Mutational analysis of a minibinder against a Flavobacterium PdaC domain protein

The binder covers a largely hydrophobic groove on a deacetylase PdaC domain-containing protein from Flavobacterium. Strands form the floor of the groove, while helices and loops with many lysines and glutamates make up its walls and rim. The 63-residue binder places its second helix in the groove, with the first and third helices against the flanks.

Target sequence: MKKIYLNLLLLTLIPLQGFCQLKKVDPPPIKEELIITDQEDGKIEDGKYKCNLFDWQIEIPEGFTITSKERTKELEDKGYEAMKEHSSQGKNISRATTTLISFEKDKYNIFSANYESLVGKKKMTFDEYKAFMLKLLDETYSGKGMKFDIKSSDMKLGKYDFNKIIVHLYHPKTDALILTQEFYSSYINNHLYTAGLNYQDENLGYIMSYNFMKSFK

Starting binder sequence: MRRYRSSDDDDAFNISDEEFRRLWDEMGGRSLSALAFWYGLLFYGRDGDDDRASLIDFLLRNA

All structures and binding outcomes here are computed by a prediction model rather than measured. Each design adds mutations to the parent, meaning the best binder up to that point, and is compared with it.

With E26D and L32Y, predicted binding comes out about equal to that of the starting binder, which remains the parent. The shorter Asp26 keeps the salt bridge to target Lys122. Tyr32 meets the same target residues as the leucine, Met83, Ile93 and Leu136, so this site seems to have room for a ring.

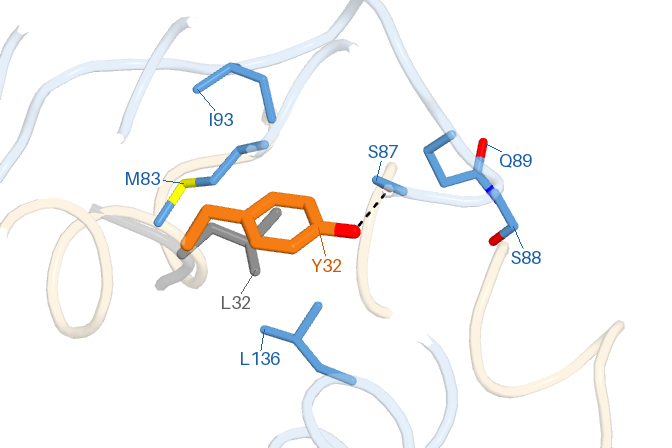
L32Y beside target Met83, Ile93 and Leu136, with the old side chain in gray, the new one in orange and target residues in blue. In every panel, a dashed line is a polar contact in that particular model; the description keeps to bonds found in a majority of the models.

The pair S31P and R46K, compared with the parent, is predicted to enhance affinity. Near the start of the second helix, Ser31 lies against target Tyr129 and Phe132, whereas Pro31 meets Met124 and Phe132. Proline suits a helix's first turn and offers these residues a nonpolar ring. Loop residue 46 goes from grazing the target to having no stable contact. The proline is the more plausible cause, though it is not tested alone. This design becomes the parent.

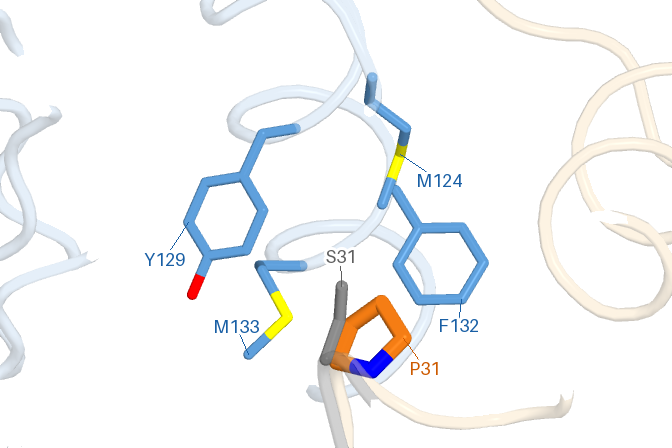
S31P beside target Met124, Tyr129 and Phe132.

In the model, D17N with D47P appears to be neutral, and neither is kept. In the first helix, Asn17 trades a salt bridge with target Lys135 for a hydrogen bond and removes a negative charge near target Glu139, changes that may offset each other. Loop residue 47 has no lasting contact in either form.

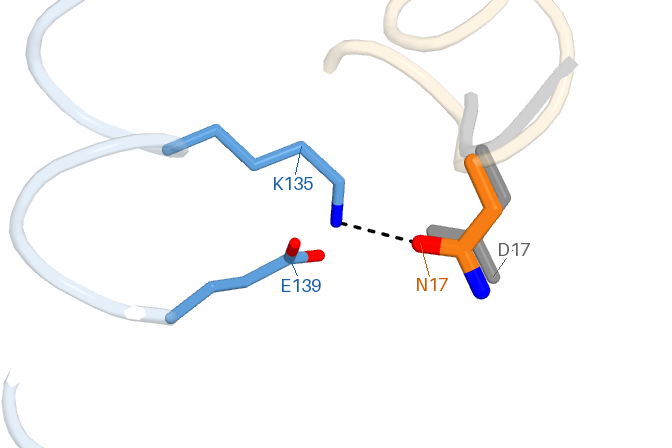
D17N beside target Lys135 and Glu139.

In comparison to the parent, the binder carrying Y44A and G48D shows essentially no change in predicted affinity and is set aside. In the loop after the second helix, Ala44 still touches target Lys78 but loses the tyrosine's hydrogen bond to Glu81. Asp48 adds salt bridges to target Arg71 and Lys78, which may compensate.

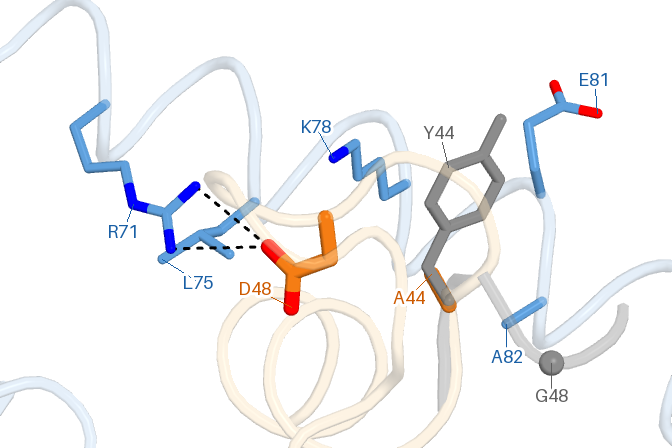
Y44A and G48D beside target Arg71, Lys78 and Glu81.

With R3Q and G29Y, modelled binding comes out weaker, so the parent stands. Residue 3, in the N-terminal tail, has little contact to lose, and Tyr29 rests against target Ile93, which the glycine only brushes. The contacts do not explain the decline, though the turn into the second helix may need glycine's flexibility.

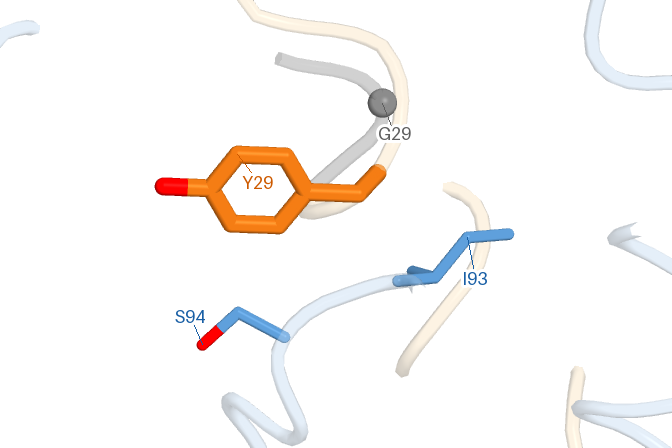
G29Y beside target Ile93 and Ser94.

Combining I15L and L59P is predicted to preserve affinity, and the parent is retained. Leu15, just before the first helix, stays beside target Ala131 and Lys135 and also reaches Phe132. In the third helix, Pro59 gives up the leucine's contacts with target Tyr108, Ile178 and Leu179. That patch may contribute little, unless Leu15 masks the loss.

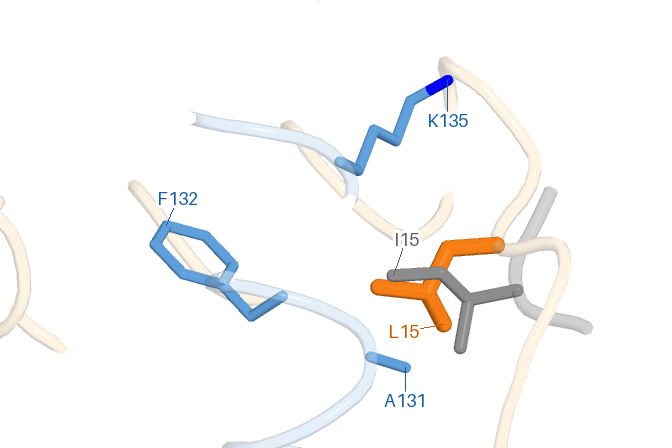
I15L beside target Ala131, Phe132 and Lys135.

According to the prediction, R2L with F20T appears to compromise binding, and both are discarded. Phe20, in the first helix, covers target Phe132, Lys135 and Leu136, and the small, polar threonine no longer reaches Leu136. Reduced hydrophobic burial probably outweighs the new backbone hydrogen bond between the binder's Leu2 and target Ile150.

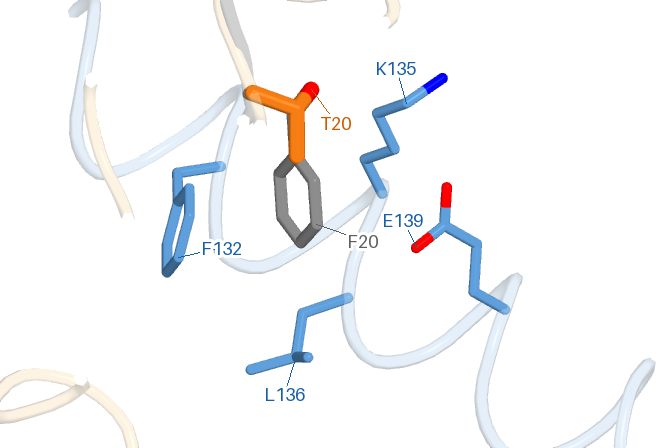
F20T beside target Phe132, Lys135 and Leu136.

Relative to the parent, the binder carrying L32A and S33R shows about the same computed affinity and is not carried forward. Ala32 keeps target Met83 but loses Ile93 and Leu136. Arg33 gives up the serine's hydrogen bonds to target Tyr80, Ala96 and Thr97 and forms a salt bridge with Glu116, although it also approaches the positive Lys121. Gains and losses may cancel.

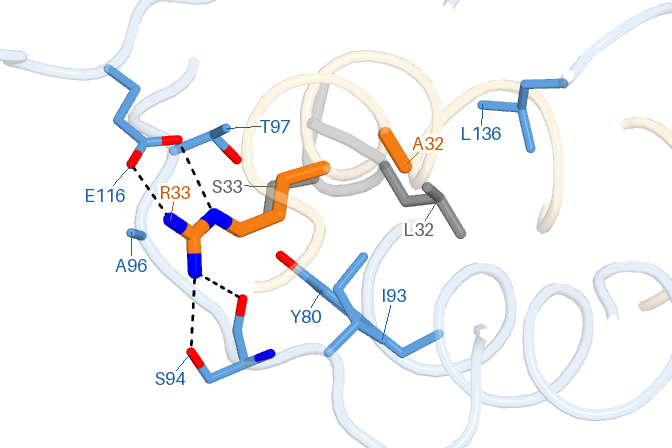
S33R and L32A beside target Tyr80, Ile93, Glu116 and Leu136.

With Y4F and L59M, predicted binding comes out level with the parent, which stays in place. Phe4 brings the tail into backbone hydrogen bonds with target Phe148 and Ile150. Met59 retains target Ile178 and Leu179 but not Tyr108, again suggesting that position 59 is permissive.

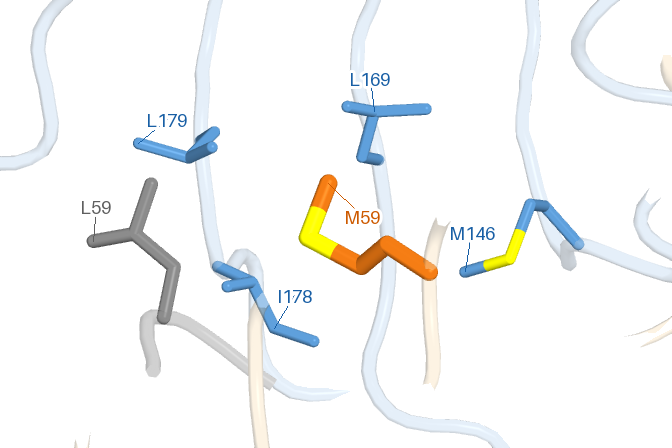
L59M beside target Ile178 and Leu179, with the old binder laid onto the new pose.

D17N together with F58Q, compared with the parent, is predicted to enhance affinity. Asn17 again hydrogen-bonds to target Lys135 in place of the salt bridge. In the third helix, Phe58 leans on target Lys107 and Tyr108, whereas Gln58 hydrogen-bonds to Lys107, and an amide may suit this polar edge better than a ring. Since D17N was part of a neutral pair earlier, F58Q is the likelier contributor. Both pass into the new parent.

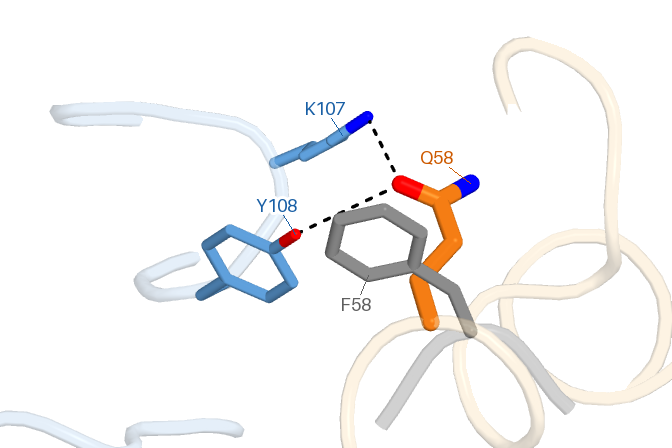
F58Q beside target Lys107 and Tyr108.

In the model, A34L with L41V appears to weaken binding, and the parent is unchanged. Ala34 faces the groove floor at target Thr194, with its backbone hydrogen-bonded to Asn114. Leu34 keeps that bond but meets target Thr97, Tyr129 and Leu192 instead, perhaps crowding the site. Val41 keeps target Ile110 and adds Leu75, but its branched side chain is less suited to a helix. Either mutation could be responsible.

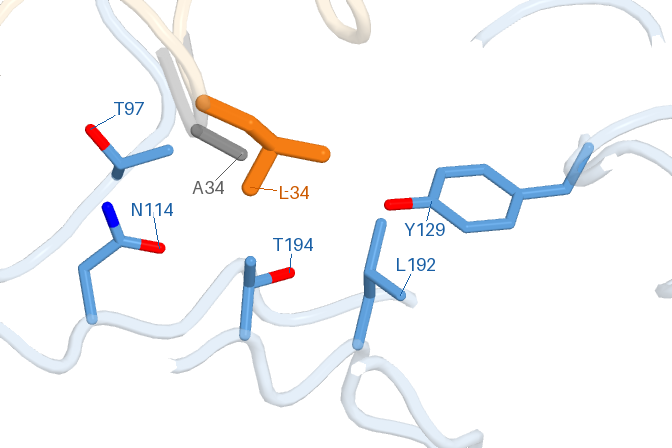
A34L beside target Asn114, Tyr129, Leu192 and Thr194.

In comparison to the parent, the binder carrying L23T and L42W shows a large loss of predicted affinity and is dropped. In the first helix, Thr23 loses target Glu128 and presents a smaller, more polar surface to Met124 and Phe132. Leu42 only skims the groove, while Trp42 presses against target Leu137, Tyr141, Gln181 and Phe183 and hydrogen-bonds to Asn198. The indole may be too bulky despite these contacts, though the threonine could share the cost.

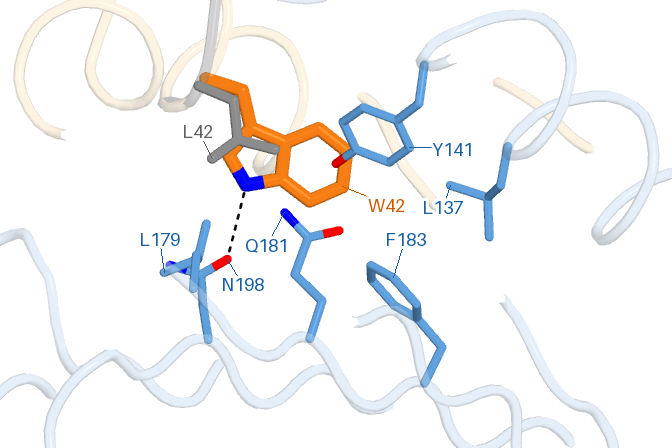
L42W beside target Leu137, Tyr141, Gln181, Phe183 and Asn198.

With I15H and Y44F, modelled binding comes out weaker, so the parent is kept. His15 loses the isoleucine's hold on target Ala131, Phe132 and Lys135, and the binder shifts position. Phe44 keeps target Lys78 and adds Ala82. As leucine was tolerated at position 15, the loss of an aliphatic side chain there is a reasonable explanation.

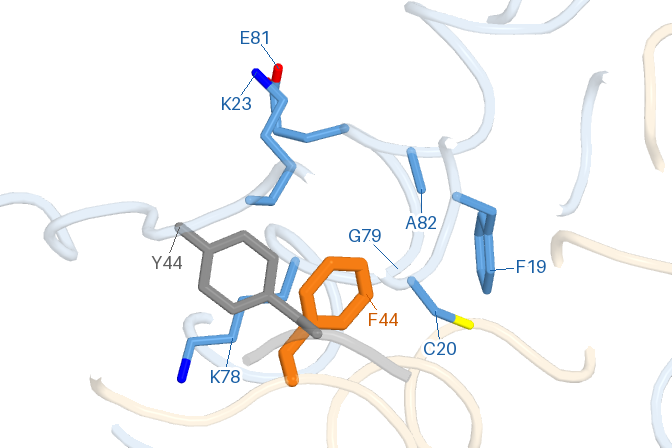
Y44F beside target Lys78 and Ala82.

The combination of Y39F, G45P and L60I is predicted to enhance affinity over the parent. In the second helix, Phe39 gives up the tyrosine's hydrogen bond to target Thr140 and contact with Gly79, but gains Leu137 and Tyr141, consistent with a pocket that favors a nonpolar ring. Pro45 adds a backbone hydrogen bond to target Lys78 and may stiffen its loop. Ile60 stays with target His171 and exchanges Ile178 for Pro172. Their separate effects are unresolved, and all three enter the new parent.

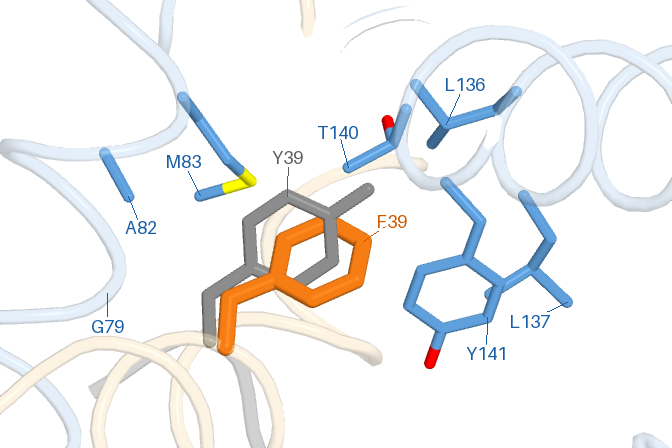
Y39F beside target Met83, Leu137, Thr140 and Tyr141.

According to the prediction, F13Y with S33R appears to compromise binding, and neither is adopted. Tyr13 settles against target Lys130, Ala131, Leu134 and Ser152, where the phenylalanine has no persistent contact. Arg33 again loses target Thr97 and pairs with Glu116 near Lys121, while the binder's Met27 loses target Lys122 and Lys123. S33R was tolerated alongside L32A, so any cost it carries seems to depend on context.

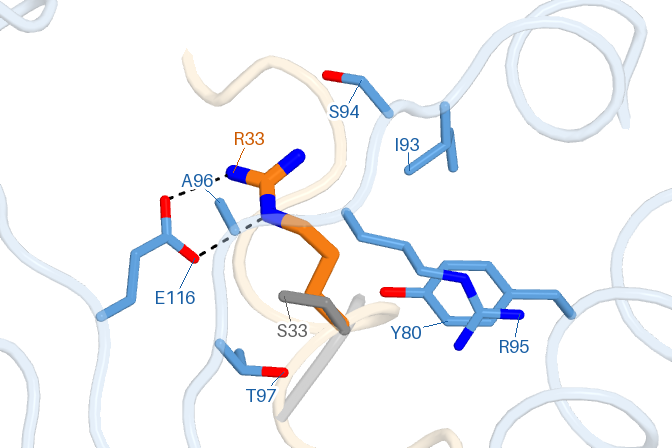
S33R beside target Tyr80, Ala96, Thr97 and Glu116.

Relative to the parent, the binder carrying M27F and Y44A shows a loss of computed affinity and is set aside. At the end of the first helix, Phe27 touches the same target residues as methionine, Lys122, Lys123 and Met124, though a rigid ring may fit them less well. Ala44 loses target Ala82, and the binder's Lys46 and Asp47 lose contacts with target Arg71 and Glu74. Y44A was tolerated earlier with G48D, so the cause remains uncertain.

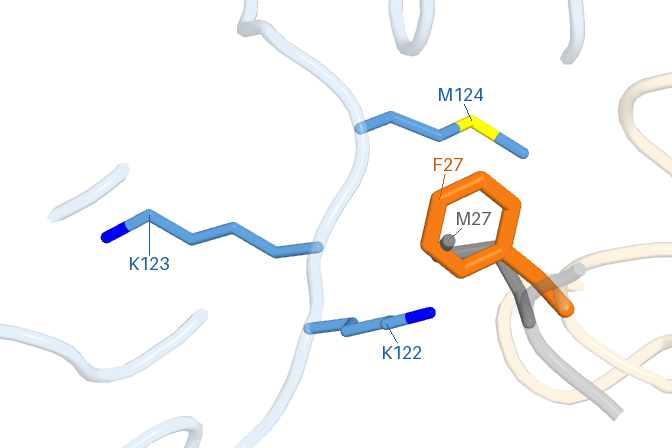
M27F beside target Lys122, Lys123 and Met124.

With F37Q and F39P, predicted binding comes out far weaker, and the parent stands. Phe37 fills a site made by target Thr72, Leu75, Ser102, Ile110 and Ser112. Gln37 hydrogen-bonds to Ser112 but loses Thr72, Ser102 and Ile110. Pro39 loses target Leu137 and probably distorts the middle of the helix, and the binder's Ala34 no longer bonds to target Asn114. Both mutations remove a ring from the groove.

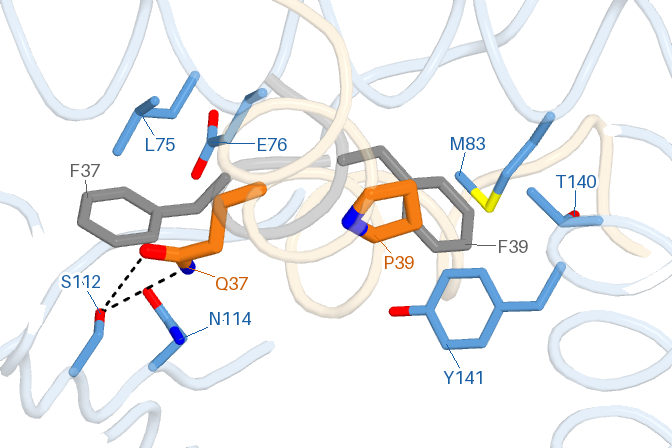
F37Q and F39P beside target Leu75, Met83, Ser112 and Tyr141.

The pair N17W and Y44W, compared with the parent, is predicted to reduce affinity and is not kept. Trp17 replaces the hydrogen bond to target Lys135 with packing against Tyr5, Lys135 and Glu139. Trp44 keeps target Lys78 but exchanges Ala82 for Glu74. Both indoles lie among charged rim residues, which probably offer them little burial.

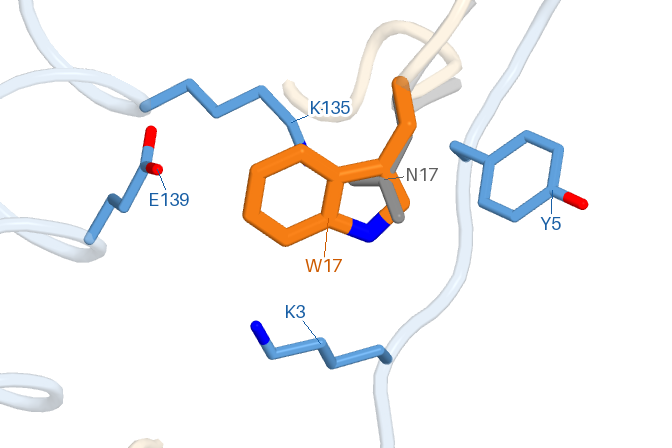
N17W beside target Tyr5, Lys135 and Glu139.

The best design overall carries D17N, S31P, Y39F, G45P, R46K, F58Q and L60I. It is predicted to bind far better than the starting binder, and its interface is modelled with confidence.

Final binder sequence: MRRYRSSDDDDAFNISNEEFRRLWDEMGGRPLSALAFWFGLLFYPKDGDDDRASLIDQLIRNA

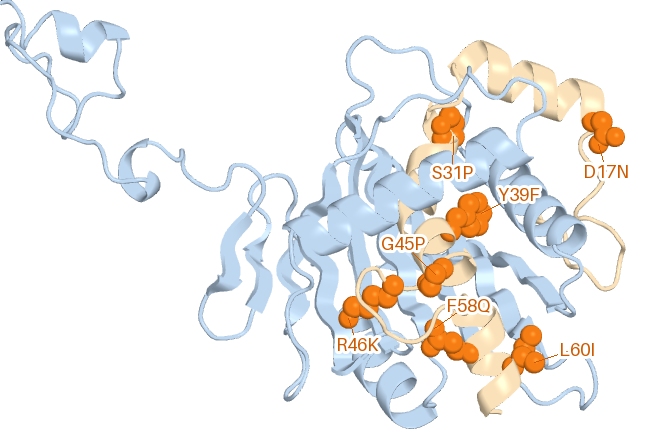
The final complex, with the target in pale blue, the binder in pale orange and side chains that differ from the start as orange spheres.

The predictions favor an unbroken second helix that fills the groove with nonpolar side chains. Binder Phe37 lies by target Leu75 and Ile110, and Phe39 by Met83, Leu137 and Tyr141. Binder Leu35 and Trp38, never varied, both meet target Phe183. Proline suits position 31 at the helix start, and the favored design keeps a small residue at 34 and leucine at 41 and 42. On one flank, the model favors an aliphatic residue at binder position 15, along with Phe20, Leu23 and Met27, over the target surface around Met124, Phe132 and Leu136.

At the rim, the preferred design uses amides at positions 17 and 58 to hydrogen-bond with target Lys135 and Lys107, and proline at 45 beside target Lys78. Binder positions 32 and 59 appear tolerant. Because the mutations come in groups, individual preferences are inferences, but the predictions argue against polar replacements at 15, 20, 23 and 37, proline at 39, added bulk at 29, 34 and 42, and tryptophan on the charged rim. Additional contacts alone do not ensure stronger predicted binding.